Biochemist: The target is a putative pre-16S rRNA nuclease from Verrucomicrobiota: MNAHPPKEEGSGRLLGVDLGSARIGLALSDELGWMAHPLQTLKRSPESAQEIALIASEKKVTTIIVGLPRNMNGTYGPAAEHCQSFAKELRQLTQATVILWDERLTTAAAARRLHETGLNSKQQRSIIDQVAAQQILQDWMDAQSKIEDGR

The starting design is a 66-residue minibinder: PSEKEFEKLRKEIEEFYEKQRKKFKGNKEYLKKLEEWMEYFKEWLENEEGYFLAKIFLEELRERYR

Folding the sequences together gives this model.
């Protein structure tokens, strides 16, 4: 008996989403779910869920991971409510599974990594969103692998 | 980033690629993913935003597949 749930090969790619008020960061996994990479940044609009659903279809995404932000005191506020509403809308527009994932620690890690590249503040916004989405997605993927390895 | 900085990063990516091909020789799944990742680098290095994305991705790969 397997000590962990196996990953399904050929099950499609994963899409990570960092849902912001003005912009949305996107990241994509490789086909076997080994590495997440930055994909693009979208402007937030009433059509955003439809845009993401189309991207997911084009990239053969089977699971979408949406970051669920948490307040500093560990509670969920209006930003989390917006993410939940967005996930509900997105589920109506795609056959991909939509999962909300707690991103409390991933945002701080993304900011640290960007600082280390020397990126100036003028270019930060578009890139930060994609890197945050990458971190959300990679953390999801790592958590599934950790369960499999018992780590 | 200057043209010299782009060329330095291209060289680092090429060195990573060659090192990984030797280290993971015989691992068909990894080598297939490695080729896919190299396509991402190629696309990213066509503009300034991609330069920083490539740097971040390269460092992540180095940490995970030492």
């Amino acid at each position: 008996m397997n000590a962990h749930p196996p990953k399904e090969e050929g099950s499609g790619r994963l899409l990570g989403v960092d849902l912001g008020s003005a912009r949305i960061g996107l990241a994509l996994s490789d086909e076997l779910g080994w590495m997440a990479h930055p994909l693009q940044t979208l402007k937030r609009s009433p059509e955003s869920a439809q845009e993401i659903a189309l991207i997911a279809s084009e990239k053969k995404v089977t699971t979408i991971i949406v970051g669920l932000p948490r307040n500093m005191n560990g509670t969920y506020g209006p930003a989390a409510e917006h993410c939940q509403s967005f996930a509900k809308e997105l589920r109506q527009l795609t056959q991909a599974t939509v999962i909300l994932w707690d991103e409390r620690l991933t945002t701080a890690a993304a900011a640290r990594r960007l600082h280390e590249t020397g990126l100036n503040s003028k270019q930060q916004r578009s890139i930060i969103d994609q890197v945050a989405a990458q971190q959300i997605l990679q953390d999801w993927m790592d958590a599934q692998s950790k369960i499999e390895d018992g780590r | 980033p200057s043209e010299k900085e782009f060329e330095k990063l291209r060289k680092e990516i090429e060195e990573f690629y060659e090192k990984q091909r030797k280290k993971f020789k015989g691992n068909k799944e990894y080598l297939k993913k490695l080729e896919e990742w190299m396509e991402y680098f190629k696309e990213w290095l066509e503009n300034e935003e991609g330069y920083f994305l490539a740097k971040i991705f390269l460092e992540e790969l180095r940490e995970r597949y030492r």

How does it sit?

Structural biologist: Every structure and binding outcome here is a model's prediction, not a measurement. The binder's second helix lies against the target's Leu32, Trp34, Met35 and His37. Its third helix also covers Met35 and His37, extends to target Pro38, Leu114 and Ile127, and forms salt bridges with target Arg113 and Asp142.

Biochemist: Each round builds on the current lead, the best design so far. What does E29Y do in helix 2?

Structural biologist: Computed binding holds level, so the starting design stays. Like the glutamate, the tyrosine rests against target Leu32, but it trades Trp34 for Pro6, apparently an even exchange.

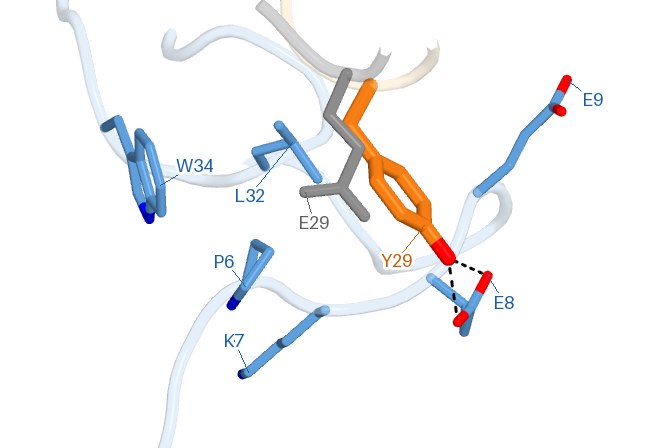
E29Y near target Pro6, Leu32 and Trp34, with the old side chain gray, the new one orange and target residues blue. Here and below, any dashes link polar atoms that lie close in one sampled model; only those that persist from model to model count as bonds in the text.

Biochemist: What about E36D, E49M and F57N?

Structural biologist: Computed binding goes down sharply. Binder Glu36 pairs with target Arg13, Glu49 hydrogen-bonds to target Gln130, and Phe57 covers target Met35 and His37. The edits could disrupt any of these, but the model cannot place the variant reliably.

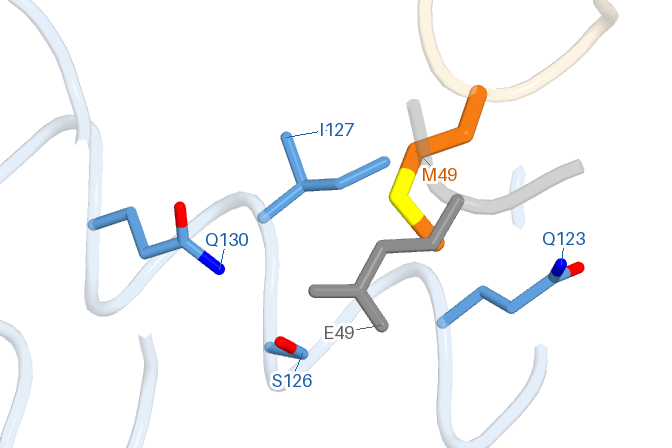
E49M beside target Ile127 and Gln130.

Biochemist: And K55T with R64N, in helix 3?

Structural biologist: The pair comes out behind in the prediction, with no dependable placement. Binder Lys55 only grazes target Thr117, whereas Arg64 lies against target Met35 and Gln138 and pairs with Asp142. Losing that long, charged side chain is the likelier cause.

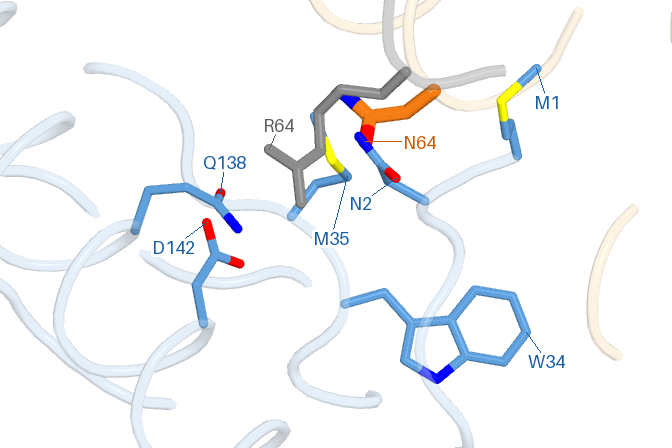
R64N near target Met35, Gln138 and Asp142.

Biochemist: How do I56S and F57E fare?

Structural biologist: They are computed to be unfavorable, and the new contacts are uncertain. Binder Ile56 ordinarily meets target Leu114, Thr117 and Val131. Making both it and Phe57 polar probably strips helix 3 of useful hydrophobic surface.

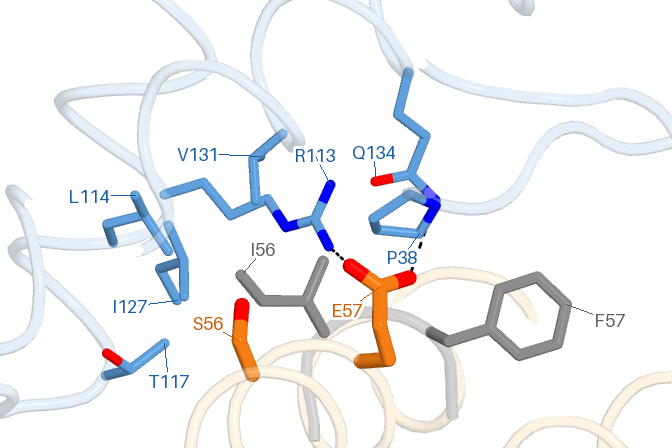
I56S and F57E near target Pro38, Leu114, Thr117 and Val131.

Biochemist: What happens with W44M and L53Q?

Structural biologist: Computed binding goes up greatly, and this becomes the current lead. Binder Gln53 keeps the leucine's contacts with target Pro38 and Ile127, adding hydrogen bonds to the target's Leu39 backbone and Gln130. The smaller binder Met44 keeps target His37 but releases Pro38. Elsewhere, binder Phe57 gains target Ala36, while Glu36 loses its salt bridge. Satisfying polar groups beside a hydrophobic patch plausibly drives the gain, though neither edit is tested alone.

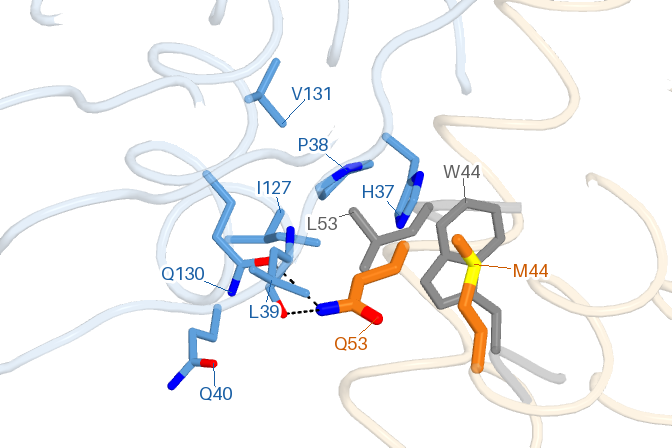
W44M and L53Q among target His37, Pro38, Leu39, Ile127 and Gln130.

Biochemist: From there, what do M44Q, F57S and E63D give?

Structural biologist: A design far less likely to bind, by the model. Binder Asp63 preserves a salt bridge to target Arg113, but Gln44 lets go of target His37, and Ser57 merely brushes the surface that phenylalanine covers. Lost packing is the probable cost.

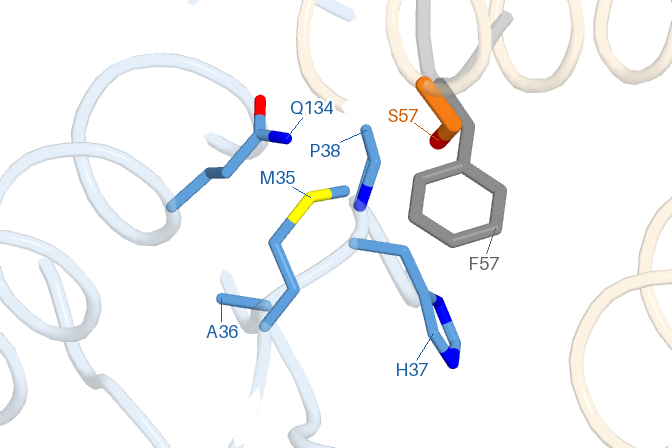
F57S beside target Met35, Ala36 and His37.

Biochemist: And F57H alone?

Structural biologist: It falls far behind in the prediction. The histidine retains target His37 but loses Met35 and Ala36, and binder Met44 slips off the target's His37. A smaller, more polar ring seems a poor substitute on this patch.

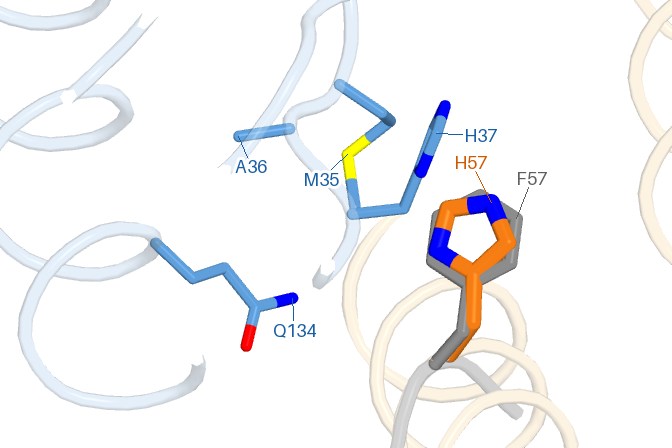
F57H with target Met35, Ala36, His37 and Gln134.

Biochemist: What about W37F, F57W and R64L?

Structural biologist: Together they are computed to be strongly unfavorable, leaving no trustworthy pose. Binder Phe37 cannot make tryptophan's hydrogen bond to target Asp30, Leu64 cannot pair with target Asp142, and binder Trp57 may be too bulky. Any of these could be responsible.

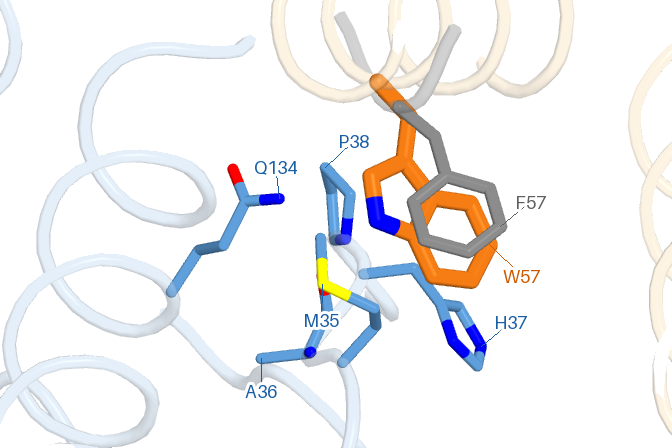
F57W, with the variant laid onto the earlier design's pose, near target Met35, Ala36 and His37.

Biochemist: What does E59N do?

Structural biologist: The prediction hardly moves, and the edit is not kept. Neither side chain steadily touches the target. Binder Glu60 loses its hydrogen bond to target Gln135, suggesting that bond is dispensable.

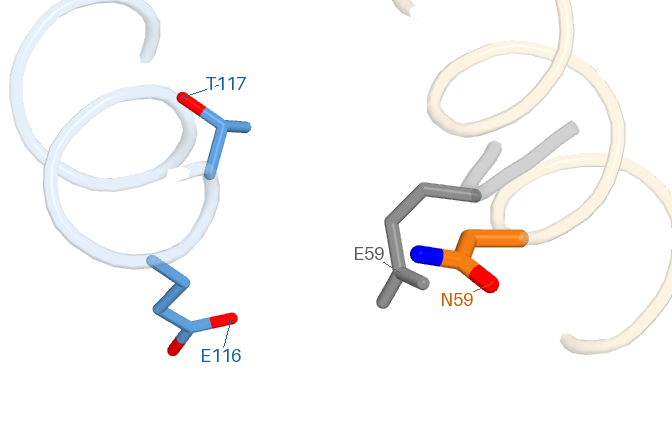
E59N near target Glu116 and Thr117.

Biochemist: And E36Y, back on helix 2?

Structural biologist: Computed binding drops steeply. The tyrosine keeps contact with target Asp30 and adds a hydrogen bond to Arg13, while binder Lys33 loses target Asp30 and Phe57 loses target Ala36. The ring may shift the fit, but these contacts hardly explain so large a fall.

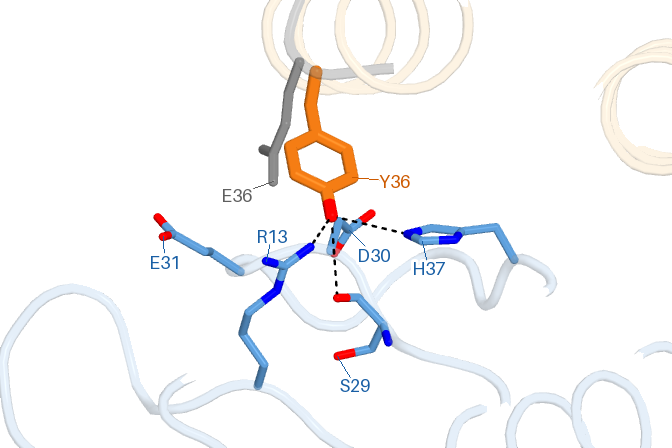
E36Y beside target Arg13, Asp30 and Glu31.

Biochemist: How does Q53E fare?

Structural biologist: By the model it is much less likely to bind, and its placement is unresolved. Glutamate has nearly glutamine's shape, but it is charged and cannot donate hydrogen bonds. The site formed by target Pro38, Leu39, Ile127 and Gln130 probably resists burying that charge.

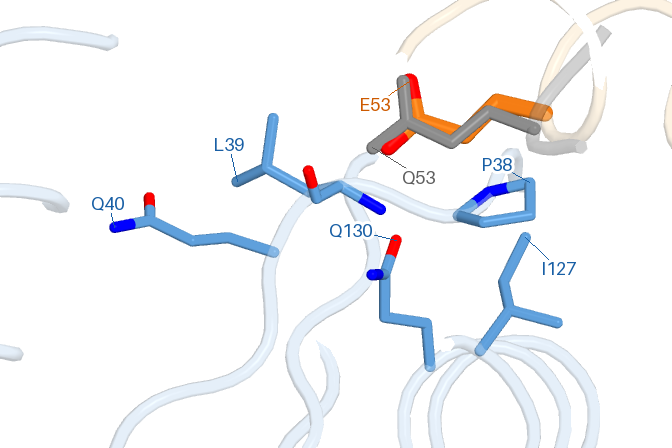
Q53E among target Pro38, Leu39, Ile127 and Gln130.

Biochemist: What about E36D with E60D?

Structural biologist: Computed binding is about unchanged, so the current lead stands. Binder Asp60 keeps the salt bridge to target Arg113 and hydrogen-bonds to Gln134 instead of Gln135. Binder Asp36 leaves target Asp30 and sits near the like-charged Glu31. Shortening both acids appears tolerable.

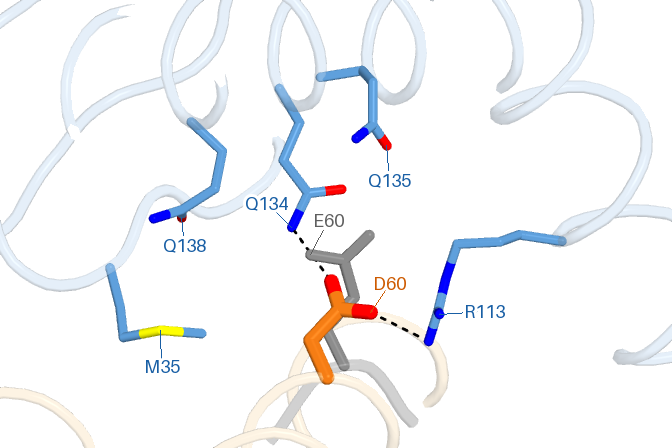
E60D near target Arg113, Gln134 and Gln135.

Biochemist: And the round with Y40E, E60N and R64E?

Structural biologist: It comes out far behind in the prediction. Binder Glu40 gains a salt bridge to target Arg13, but Asn60 keeps only a hydrogen bond to target Arg113, and Glu64 loses the pairing with target Asp142. The broken charge pairs on helix 3 probably outweigh the new one.

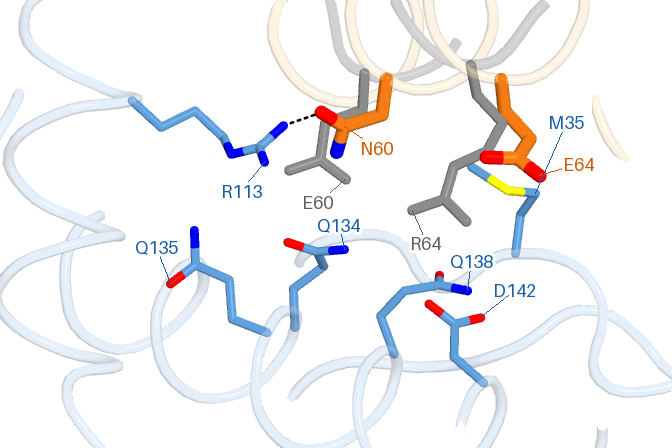
E60N and R64E near target Met35, Arg113 and Asp142.

Biochemist: What do E5D and Y30F do?

Structural biologist: They make little computed difference and are set aside. Binder position 5, on helix 1, has no steady target contact. Binder Phe30 meets target Trp34 as the tyrosine does, so the hydroxyl looks unnecessary.

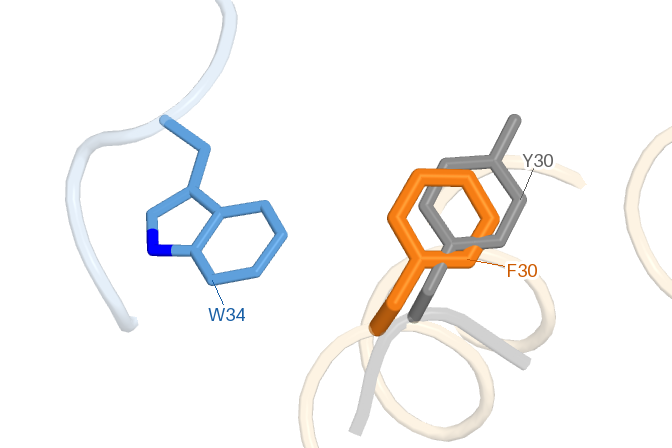
Y30F beside target Trp34.

Biochemist: And E49S with F52W?

Structural biologist: The prediction is roughly a tie, and neither is kept. Binder Ser49 gives up the hydrogen bond to target Gln130, while Trp52 touches target Leu119 and Gln123 just as phenylalanine does. This end of helix 3 seems accommodating.

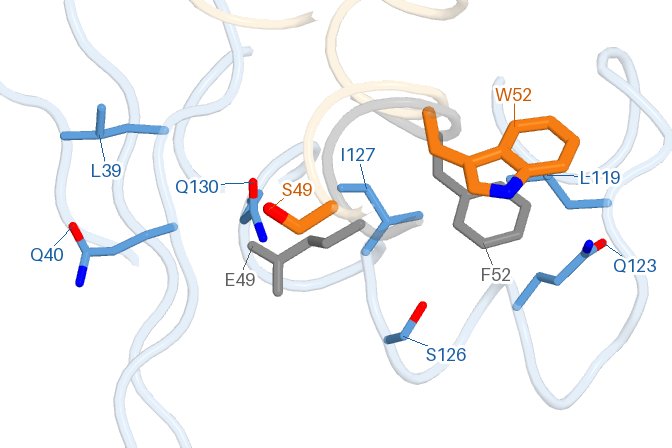
E49S and F52W near target Leu119, Gln123 and Gln130.

Biochemist: What happens with M44Y and Q53R?

Structural biologist: Computed binding goes down a long way, which the contacts do not readily explain. Binder Tyr44 adds a hydrogen bond to the target's Pro38 backbone, and Arg53 still bonds to target Leu39 and Gln130. However, Arg53 loses target Ile127, and binder Phe57 loses target Ala36. Extra bulk or charge may spoil the fit.

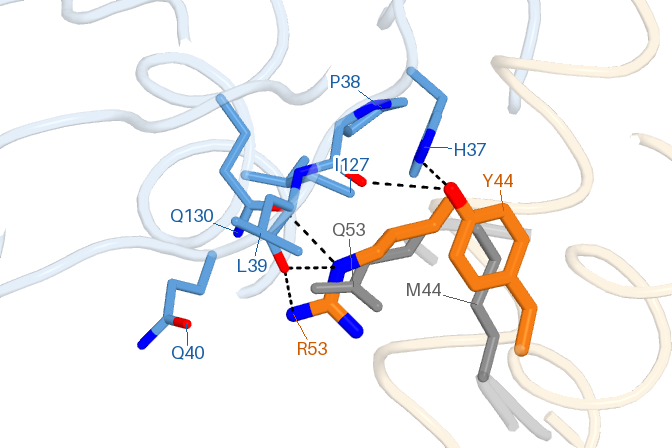
M44Y and Q53R among target His37, Pro38, Leu39 and Gln130.

Biochemist: What about K33A?

Structural biologist: It comes out ahead in the prediction and becomes the current lead. The lysine lies against target Asp30, Leu32 and Trp34; alanine touches only Trp34. Binder Lys32 now reaches target Leu32, and Glu36 regains its salt bridge to target Arg13. Removing a charge from beside hydrophobic residues may let helix 2 settle better.

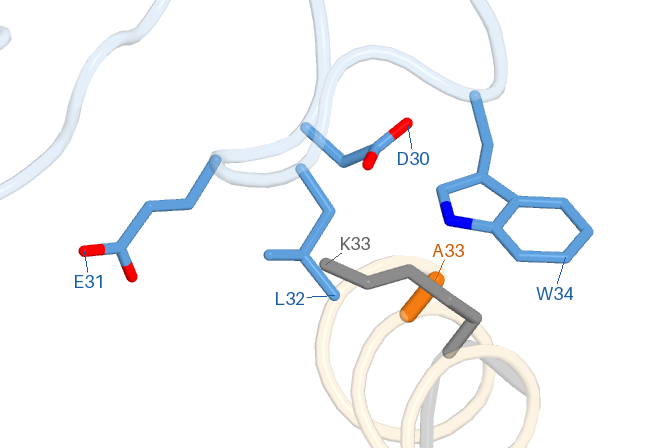
K33A beside target Asp30, Leu32 and Trp34.

Biochemist: And K32R, A33M and Y65F on top of that?

Structural biologist: The combination is computed to be favorable, and all three carry forward. Binder Met33 reaches target Asp30, Leu32 and Trp34, restoring lysine's coverage without its charge. Binder Arg32 leaves the interface, and Phe65 keeps target Met35 but loses Trp34. Methionine is a plausible source of the gain, though its effect is not isolated.

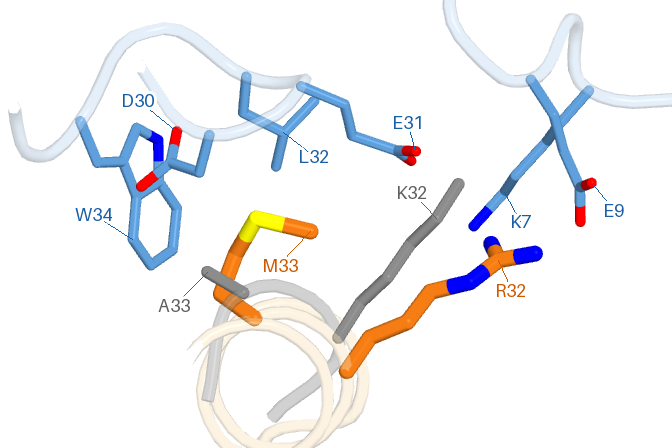
A33M and K32R near target Asp30, Leu32 and Trp34.

Biochemist: What do E29Q and Y40E give?

Structural biologist: Much the same computed binding, so the current lead stays. Binder Gln29 still touches target Leu32 and Trp34. Binder Glu40 turns a hydrogen bond with target Arg13 into a salt bridge and keeps His37, but loses Asp30, perhaps a balanced trade.

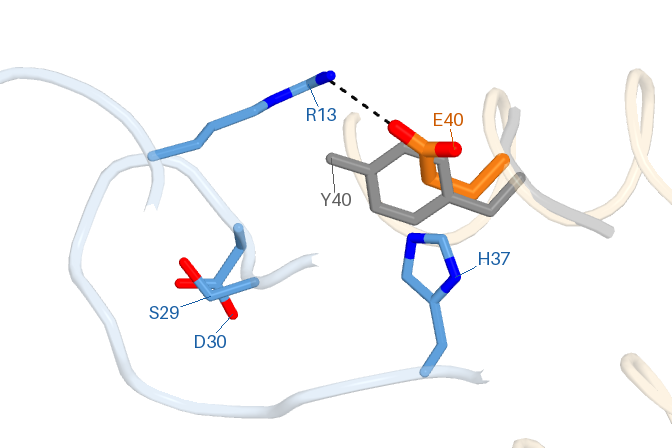
Y40E beside target Arg13, Asp30 and His37.

Biochemist: Which design is best overall?

Structural biologist: The one carrying K32R, K33M, W44M, L53Q and Y65F. By the model, it is far more likely to bind than the start, and its interface is confidently predicted.

Its sequence is: PSEKEFEKLRKEIEEFYEKQRKKFKGNKEYLRMLEEWMEYFKEMLENEEGYFQAKIFLEELRERFR

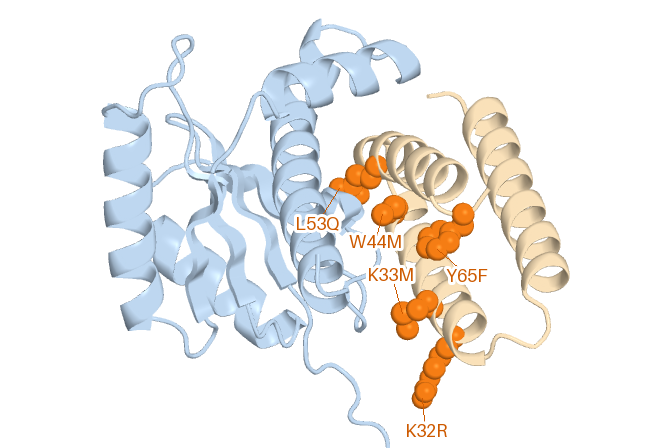
The final complex, with the target pale blue, the binder pale orange and side chains that differ from the start as orange spheres.

Biochemist: So what does this target want from a binder?

Structural biologist: The predictions favor hydrophobic cover for the target's stretch from Leu32 to Pro38. On the binder, that means phenylalanine at 57, supported by Trp37, Met44 and an uncharged alanine or methionine at 33, with Ile56 against target Leu114 nearby. At binder position 53 they favor glutamine, a neutral side chain that both packs and hydrogen-bonds to the target's Leu39 backbone and Gln130. They also favor an acid at binder 60 facing target Arg113 and arginine at 64 facing target Asp142, although that evidence comes from combined edits.

Binder positions 29, 30, 40, 49, 52 and 59 appear more forgiving. The clearest things to avoid, by the model, are a smaller or polar residue at 57, a charge at 53 and tyrosine at 36.